# Editing a Nanobody against a Factor H Binding Protein-like Domain, Round by Round

The target is the Factor H binding protein-like C-terminal domain-containing protein from *Cardiobacterium hominis*.

Target sequence: MRDTVKIRSYNGFYSGAYIQKTTKGVSLNMAYGVEPLTADNMPTRGKATYTGVAFNNEEKGTLAYDVDFGKKEGQGKIEGLSQYGTITLQPAKFDQYNEADYVFAEVNGIANGKFGTAQYDARLWGPSAAEISGKVKYPNSEGLAVFQGSRGAISE

Starting nanobody, numbered sequentially along the chain: QVQLVESGGGSVQAGGSLRLSCAASGRTYILPIMAWFRQAPGKERENVAVIILFNDSTYYAESVKGRFTISRDNAKNTVYLQMNSLKPEDTAVYYCAAAVNVESDITRPSAMEYWGQGTQVTVSS

In silico complex, binder last:
């Protein structure tokens, strides 16, 4: 008898996130993208909110993540994961760097929730930074949520 | 809207080989999961193989392990099923399937959002 493969996966046009669980109880997870940024299409000013889904093996909630492109800062929250309560994604700076022929905008920051402090990371994807994907990881237990979202309008 | 087109079906004698292809077109966004299913006359549609395209993890039905291989072309939205050591009981219509958003066991037909039209594989004694 083969392993049953159960997946939660939510994907946009340029990015996605998944959690995979086998019958042996092993969980795998990833937040990823398939269409990177270029320097020419990265917004350099204005603000926007990314909205989308955040989920773990058991629950699906929502992501709201605010980005200030001028300051290269992001912060947000995850709601609807009742085990964790509201997860606050603390303000953090984006790093922009090259990898192979592509440009990445990546943030690493601190998240806080009902059970204490976690780390989060996220990357922006697609034309004009259209999408975000990332994850929250608690130390010592592999407790986590993954998220994917799409950008709203950029406003000054 | 994703469109899946299978090719490579046909007739072959037992012990022979065939290679099926599935090309995805139309909306070319992320297709994180692609799979092959088959349906023999009078039977329920069953999973043959699954590939998770982002990390190339593969899963096979027990009846085809060691004989069939699912793979992909990194440069195209194309997935293959290499079928070796074919047996008469492999005779079926083979379907390509894909999913963008999933919340279930990916070996079940109900997990798939998009389906091809099917291609006949006939294995004679």
């Amino acid at each position: 008898m083969r392993d049953t493969v159960k997946i939660r996966s939510y994907n946009g046009f340029y990015s996605g996130a998944y959690i995979q669980k086998t019958t042996k109880g092993v969980s795998l997870n990833m937040a990823y993208g398939v269409e990177p940024l270029t320097a020419d299409n990265m917004p350099t000013r204005g603000k926007a909110t990314y909205t989308g889904v955040a989920f773990n093996n058991e629950e699906k909630g929502t992501l709201a993540y605010d980005v200030d492109f001028g300051k290269k800062e992001g912060q947000g929250k995850i709601e609807g994961l009742s085990q964790y309560g509201t997860i606050t994604l603390q303000p953090a700076k984006f790093d922009q760097y090259n990898e192979a022929d592509y440009v990445f905008a990546e943030v690493n920051g601190i998240a806080n929730g009902k059970f204490g402090t976690a780390q989060y990371d996220a990357r922006l994807w697609g034309p004009s930074a259209a999408e975000i994907s990332g994850k929250v990881k608690y130390p010592n237990s592999e407790g986590l949520a993954v998220f994917q979202g799409s950008r709203g309008a950029i406003s000054e | 809207q994703v469109q899946l087109v299978e090719s490579g079906g046909g007739s072959v004698q037992a012990g022979g080989s065939l290679r099926l292809s599935c090309a995805a077109s139309g909306r070319t966004y992320i297709l994180p999961i692609m799979a092959w299913f088959r349906q023999a006359p009078g039977k329920e549609r069953e999973n043959v193989a699954v590939i998770i395209l982002f990390n190339d993890s593969t899963y096979y039905a027990e009846s085809v392990k060691g004989r069939f291989t699912i793979s992909r072309d990194n440069a195209k939205n194309t997935v293959y099923l290499q079928m070796n050591s074919l047996k008469p009981e492999d005779t079926a219509v083979y379907y390509c399937a894909a999913a963008v958003n999933v919340e279930s066991d990916i070996t079940r037909p109900s997990a798939m959002e998009y389906w091809g039209q099917g291609t006949q594989v006939t294995v004679s004694s």

Nothing here was measured in a laboratory: the structures, and every statement about binding, are computed predictions.

## Round 1: Y29D and N101T

Y29D, in the first binding loop (CDR1), and N101T, in the third (CDR3), together ranked far lower than the starting design, so neither was kept. Tyr29 had lain against the target's Phe13. Asn101 had rested on the target's Tyr10, with its side chain hydrogen-bonded to the backbone of the target's Asn11. With both edits in place, the model could not settle on how the two proteins fit together. One possible reason is that a charged aspartate offers little to the aromatic ring of Phe13, but the two edits were not tested apart.

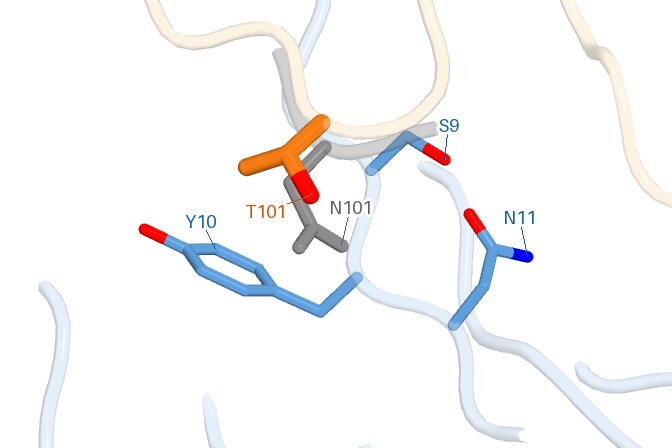
N101T, with the old side chain in gray, the new one in orange and the target's Ser9, Tyr10 and Asn11 in blue. These views use one predicted model apiece and draw its polar contacts as dashes; a bond that most other predictions lack is treated as absent in the text.

## Round 2: F54L, E103I and I106F

This set, with F54L in CDR2 and E103I and I106F in CDR3, was predicted to weaken binding greatly, and the starting design remained the best design so far. Phe54 had sat against the target's Tyr32, and Ile106 against its Val5 and Ile7. Glu103 had formed salt bridges with the target's Arg8 and Lys60 and a hydrogen bond with its Tyr10. No reliable arrangement of the complex emerged after the edits. Isoleucine cannot replace glutamate's negative charge beside two positive residues, which probably hurt, although the other two edits may have contributed.

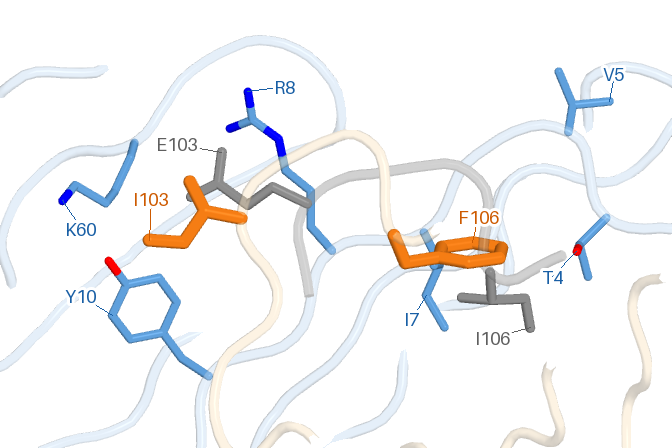
E103I and I106F, with the target's Thr4, Val5, Ile7, Arg8, Tyr10 and Lys60.

## Round 3: T28I and Y29P

These neighboring CDR1 edits came out ahead in the prediction, and both were carried forward. Thr28 had made no lasting contact with the target, while Ile28 came into light contact with the target's Phe13. Pro29 still rested on Phe13, as Tyr29 had. Elsewhere, the binder's Val100 settled against the target's Asn11. Proline restricts the backbone, so a steadier loop may be part of the benefit, but the pair was tested only together.

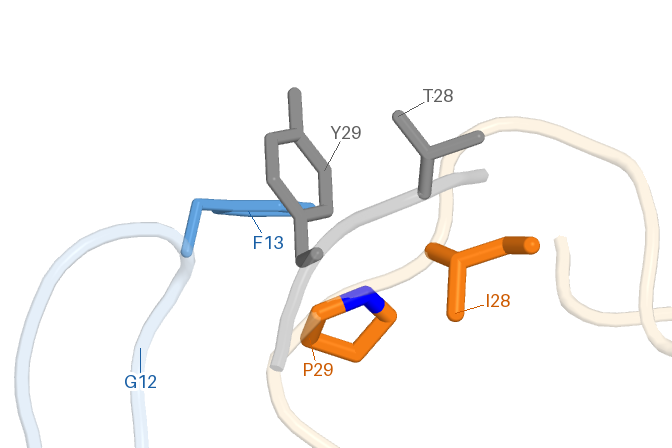
T28I and Y29P, with the target's Gly12 and Phe13.

## Round 4: I28V and P32K

With I28V and P32K, both in CDR1, the nanobody was far less likely to bind, by the model, and neither edit was kept. In the best design so far, Ile28 lightly touched the target's Phe13, and Pro32 sat against the target's Ser9 and Asn11. After the edits, the model gave no dependable placement for either new side chain. A long, charged lysine may be hard to accommodate where the compact proline had been, though this round alone cannot separate its effect from that of Val28.

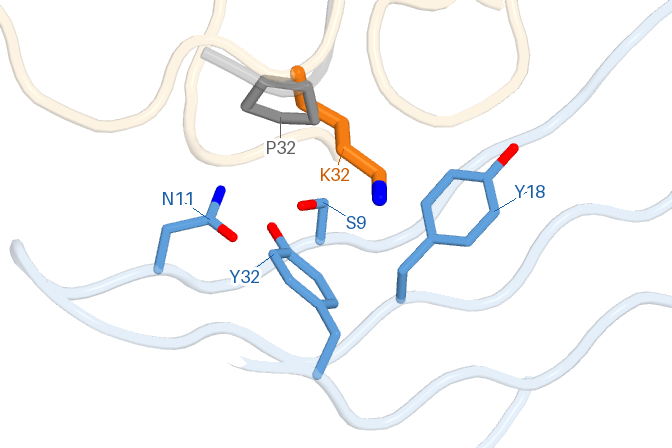
P32K, with the target's Ser9, Asn11, Tyr18 and Tyr32.

## Round 5: P32A and D105E

P32A in CDR1 and D105E in CDR3 ranked higher together, and both joined the best design so far. Ala32 stayed near the target's Ser9 and Asn11, but more loosely than proline had. Asp105 had rested on the target's Thr4, whereas Glu105 shifted to a light contact with the target's Lys6. Glutamate carries the same negative charge as aspartate on a longer side chain, which may help it approach the positive lysine. How much each edit contributed remains unknown.

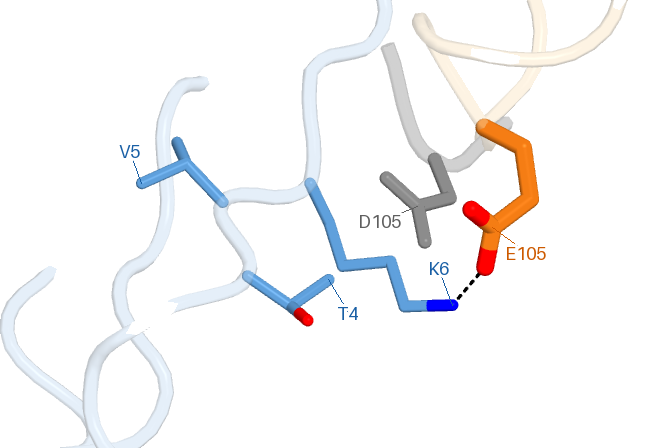
D105E, with the target's Thr4, Val5 and Lys6.

## Round 6: N101D and T107S

These two CDR3 edits left the predicted ranking about where it was, so they were not adopted. Asp101 kept what Asn101 had: contact with the target's Tyr10 and a side-chain hydrogen bond to the backbone of the target's Asn11. Ser107 gained only a faint contact with the target's Arg2, where Thr107 had made none that lasted. Aspartate and asparagine are close in size and shape, which probably explains why so little changed.

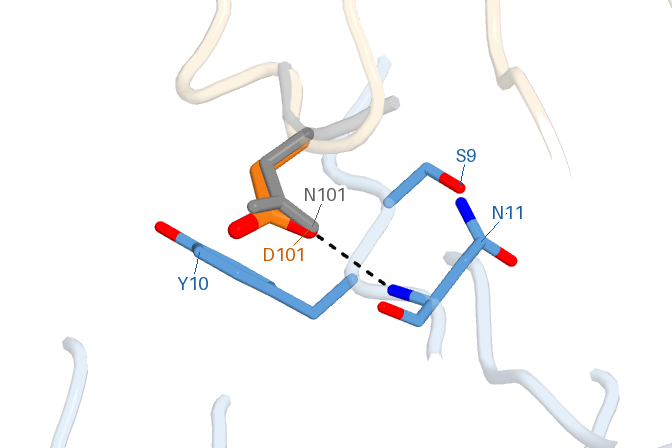
N101D, with the target's Ser9, Tyr10 and Asn11.

## Round 7: L53T and F54P

In CDR2, L53T and F54P together were level with the best design so far, and neither was taken up. Leu53 had no steady partner on the target, but Thr53 leaned on the target's Tyr32. Phe54 had rested on the target's Tyr18, and Pro54 reached Met30 and Tyr32 as well. Against these gains, the binder's neighboring Asn55 lost its hydrogen bond to the target's Gln20. The gains and the loss may roughly cancel.

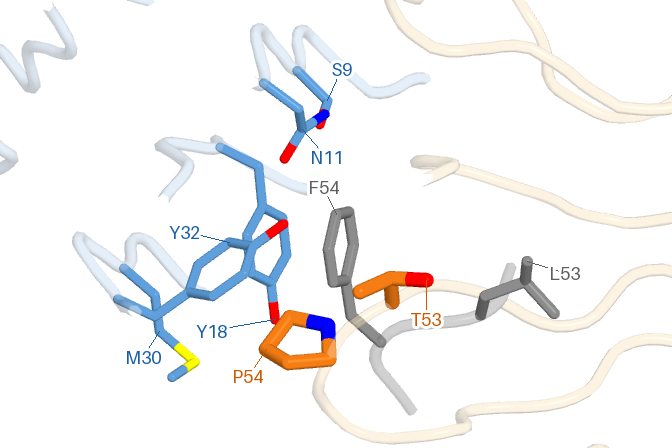
L53T and F54P, with the target's Ser9, Asn11, Tyr18, Met30 and Tyr32.

## Round 8: P29F and E105D

P29F in CDR1 and E105D in CDR3 were predicted to bind far worse as a pair, and the best design so far stood. Yet Phe29 still lay on the target's Phe13 and added its Gly12. Asp105 hovered loosely near the target's Thr4, Val5 and Lys6, where Glu105 had lightly met Lys6 alone. These contacts do not explain so large a drop. Losing proline's stiffness may matter, but that is only a guess, and the edits were not separated.

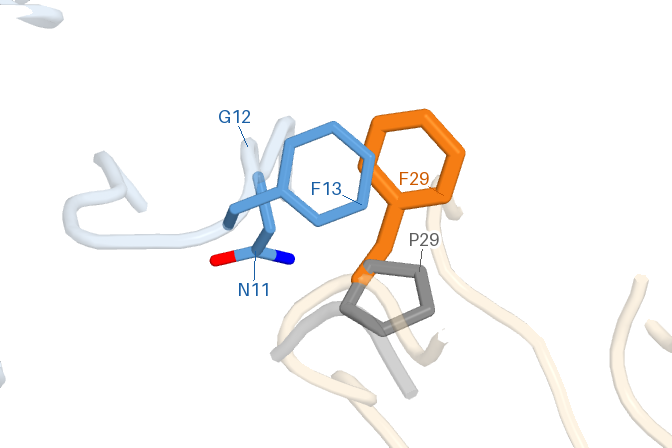
P29F, with the target's Asn11, Gly12 and Phe13.

## Round 9: P29G, N101D and S104D

This trio, one edit in CDR1 and two in CDR3, came out behind in the prediction and was set aside. Gly29 only grazed the target's Gly12 and Phe13, where Pro29 had held firmly to Phe13. Asp101 again kept the contacts of Asn101. At position 104, the backbone-to-backbone hydrogen bond with the target's Ile7 disappeared, leaving Asp104 in slight contact with Lys6 and Ile7. Since N101D had changed little in round 6, the weaker contacts at 29 and 104 are the likelier causes, in unknown proportion.

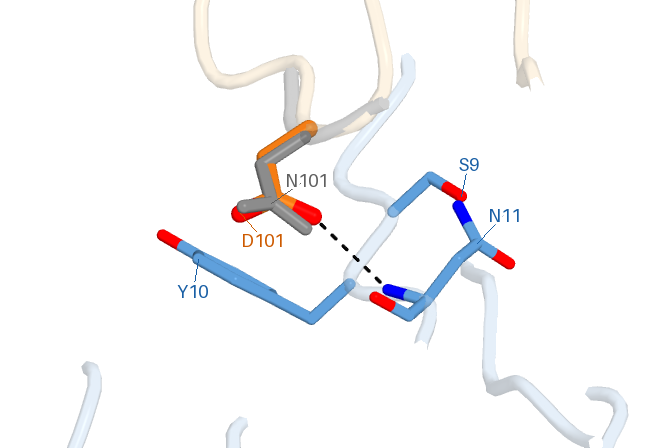
N101D, with the target's Ser9, Tyr10 and Asn11.

## Round 10: I28V and N101Y

I28V in CDR1 and N101Y in CDR3 were predicted to weaken binding, so the best design so far was unchanged. Val28 touched the target's Phe13 as lightly as Ile28 had. Tyr101 still rested on the target's Tyr10 but lost the side-chain hydrogen bond to the backbone of Asn11. The binder's Val100 also gave up its backbone hydrogen bond to Asn11, while Ile30 gained one there. Tyrosine is much bulkier than asparagine and may have disturbed this part of the interface.

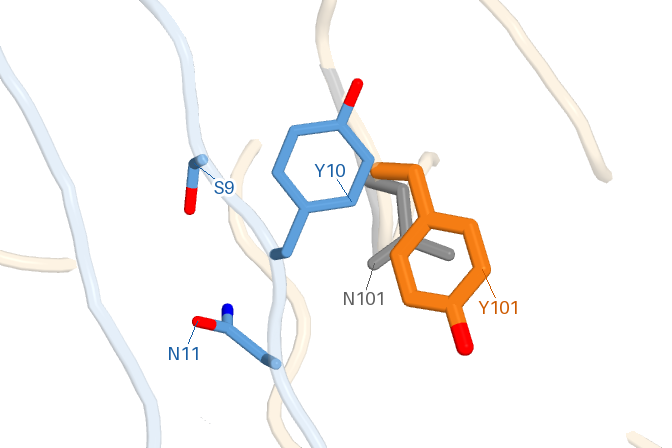
N101Y, with the target's Ser9, Tyr10 and Asn11.

## Round 11: S57D and Y59R

Both edits lie in CDR2, and together they made almost no difference to the predicted ranking, so they were not carried forward. Ser57 had brushed the target's Gln20, whereas Asp57 formed a hydrogen bond with it. Tyr59 had rested on the target's Val5 and hydrogen-bonded to Gln20. Arg59 instead used its side chain to hydrogen-bond to the backbone of the target's Thr4. One set of polar contacts seems to have replaced another.

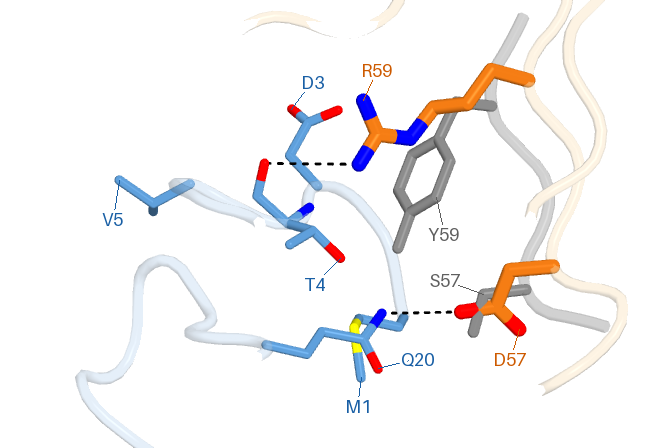
S57D and Y59R, with the target's Met1, Asp3, Thr4, Val5 and Gln20.

## Round 12: I52V, S57E and N101D

I52V and S57E in CDR2, with N101D in CDR3, again ranked about even with the best design so far, which was retained. Val52 lay against the target's Ile7 just as Ile52 had. Glu57 formed a hydrogen bond with the target's Gln20, and Asp101 preserved both contacts of Asn101. These are mostly conservative swaps, and the extra hydrogen bond at position 57 brought no visible gain, perhaps because it lies in a region that contributes little.

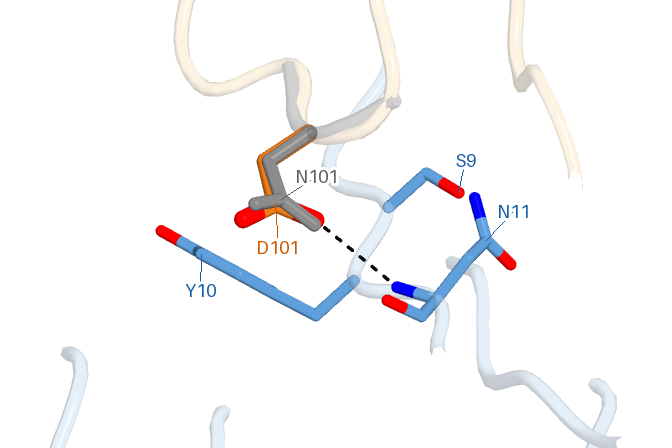
N101D, with the target's Ser9, Tyr10 and Asn11.

## Round 13: L53T, S104W and R108L

L53T in CDR2, together with S104W and R108L in CDR3, was predicted to strengthen binding, and all three edits were carried forward. Neither position 53 nor position 108 had a steady target contact before or after. Ser104 had contributed a backbone-to-backbone hydrogen bond with the target's Ile7. Trp104 kept it and spread across the target's Lys6, Ile7, Arg8, Ile19, Lys21 and Asn57. The large aromatic surface of tryptophan is the likeliest source of the gain, though the other two edits cannot be ruled out.

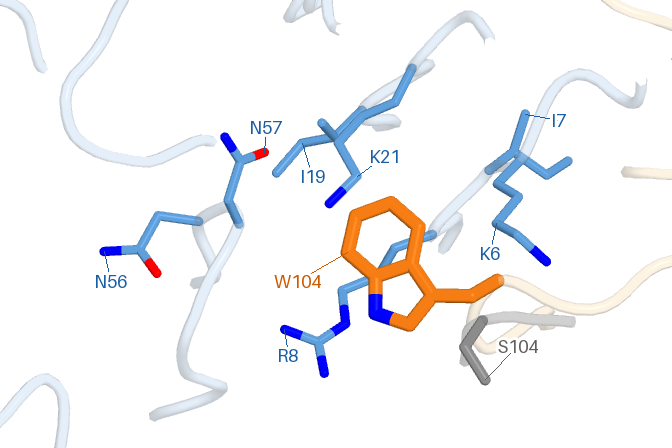
S104W, with the target's Lys6, Ile7, Arg8, Ile19, Lys21, Asn56 and Asn57.

## Round 14: R27G and I28V

This CDR1 pair ranked about the same as the best design so far and was not adopted. Arg27 had rested on the target's Phe13, but Gly27 only skimmed it. Val28 matched the light touch of Ile28. In CDR3, the binder's Ile106 lost its contact with the target's Thr4. The contact made by Arg27 probably adds little to the predicted binding, since removing most of it cost nothing visible.

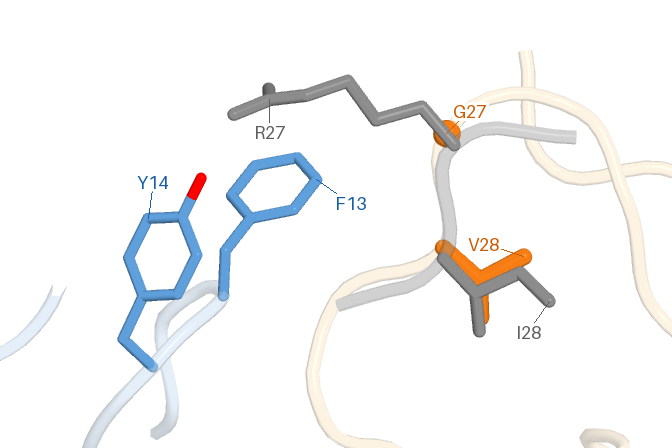
R27G and I28V, with the target's Phe13 and Tyr14.

## Round 15: N101D and W104L

These two CDR3 edits made the nanobody less likely to bind, by the model, and the best design so far stayed in place. Asp101 once more kept the contacts of Asn101. Leu104, however, only brushed the target's Ile7, losing tryptophan's broad contact and the backbone hydrogen bond. Glu105 also lost its salt bridge with the target's Lys6. Leucine is nonpolar but smaller than tryptophan and not aromatic, so it probably cannot cover the same surface.

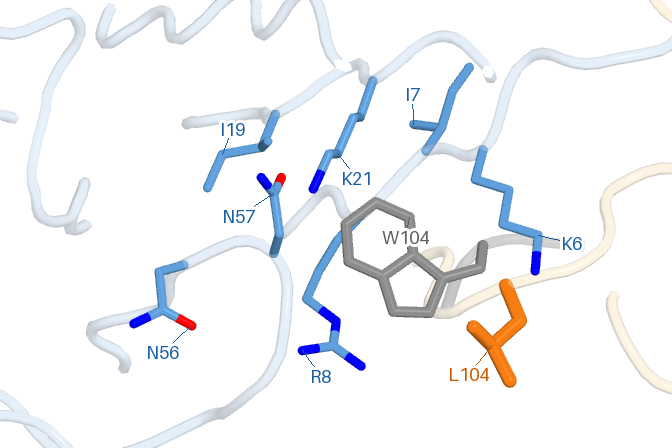
W104L, with the target's Lys6, Ile7, Arg8, Ile19, Lys21, Asn56 and Asn57.

## The final design

The overall best is the design from round 13. It carries T28I, Y29P, P32A, L53T, S104W, D105E and R108L, and is predicted to rank far higher than the starting nanobody.

Final nanobody: QVQLVESGGGSVQAGGSLRLSCAASGRIPILAIMAWFRQAPGKERENVAVIITFNDSTYYAESVKGRFTISRDNAKNTVYLQMNSLKPEDTAVYYCAAAVNVEWEITLPSAMEYWGQGTQVTVSS

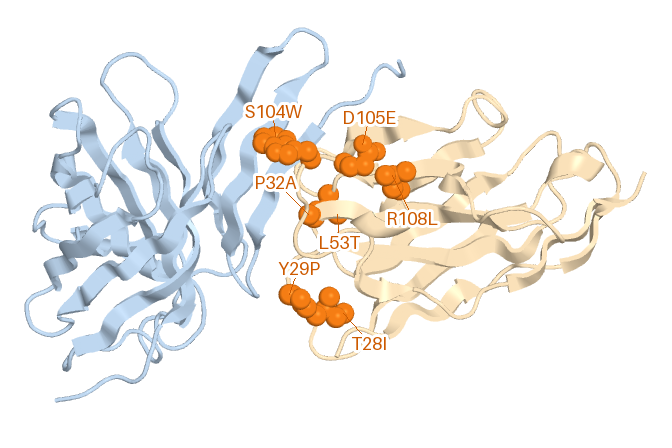
The whole final complex, with the target in pale blue, the binder in pale orange and the side chains that differ from the start as orange spheres.

## What this target wants from a binder

The predictions favor a binder whose CDR3 carries much of the interface. At position 104, they favor a large aromatic side chain: tryptophan covered a broad patch around the target's Ile7 and Ile19, while leucine and aspartate appeared in weaker sets. Position 103 seems to need a negative charge facing the target's Arg8 and Lys60, though its replacement was tried only alongside other edits. Glutamate at 105 suits the target's Lys6, with the same caution.

Position 101 accepts asparagine or aspartate, which make the same contacts. Threonine and tyrosine there appeared only in losing sets, so bulk or a lost hydrogen bond is best avoided.

In CDR1, proline at 29 is favored against the target's Phe13; aspartate, phenylalanine and glycine all came in weaker combinations. Position 32 seems to prefer something small and uncharged over lysine. Ile30 touches several target residues but was never varied, so its importance is untested.

Positions 27, 28, 52, 57 and 59 look tolerant of the changes tried, and extra hydrogen bonds at 57 and 59 brought no predicted gain. The model's broad preference is to keep the charge pairing and the backbone hydrogen bonds of CDR3, and to add aromatic surface where the target offers room for it.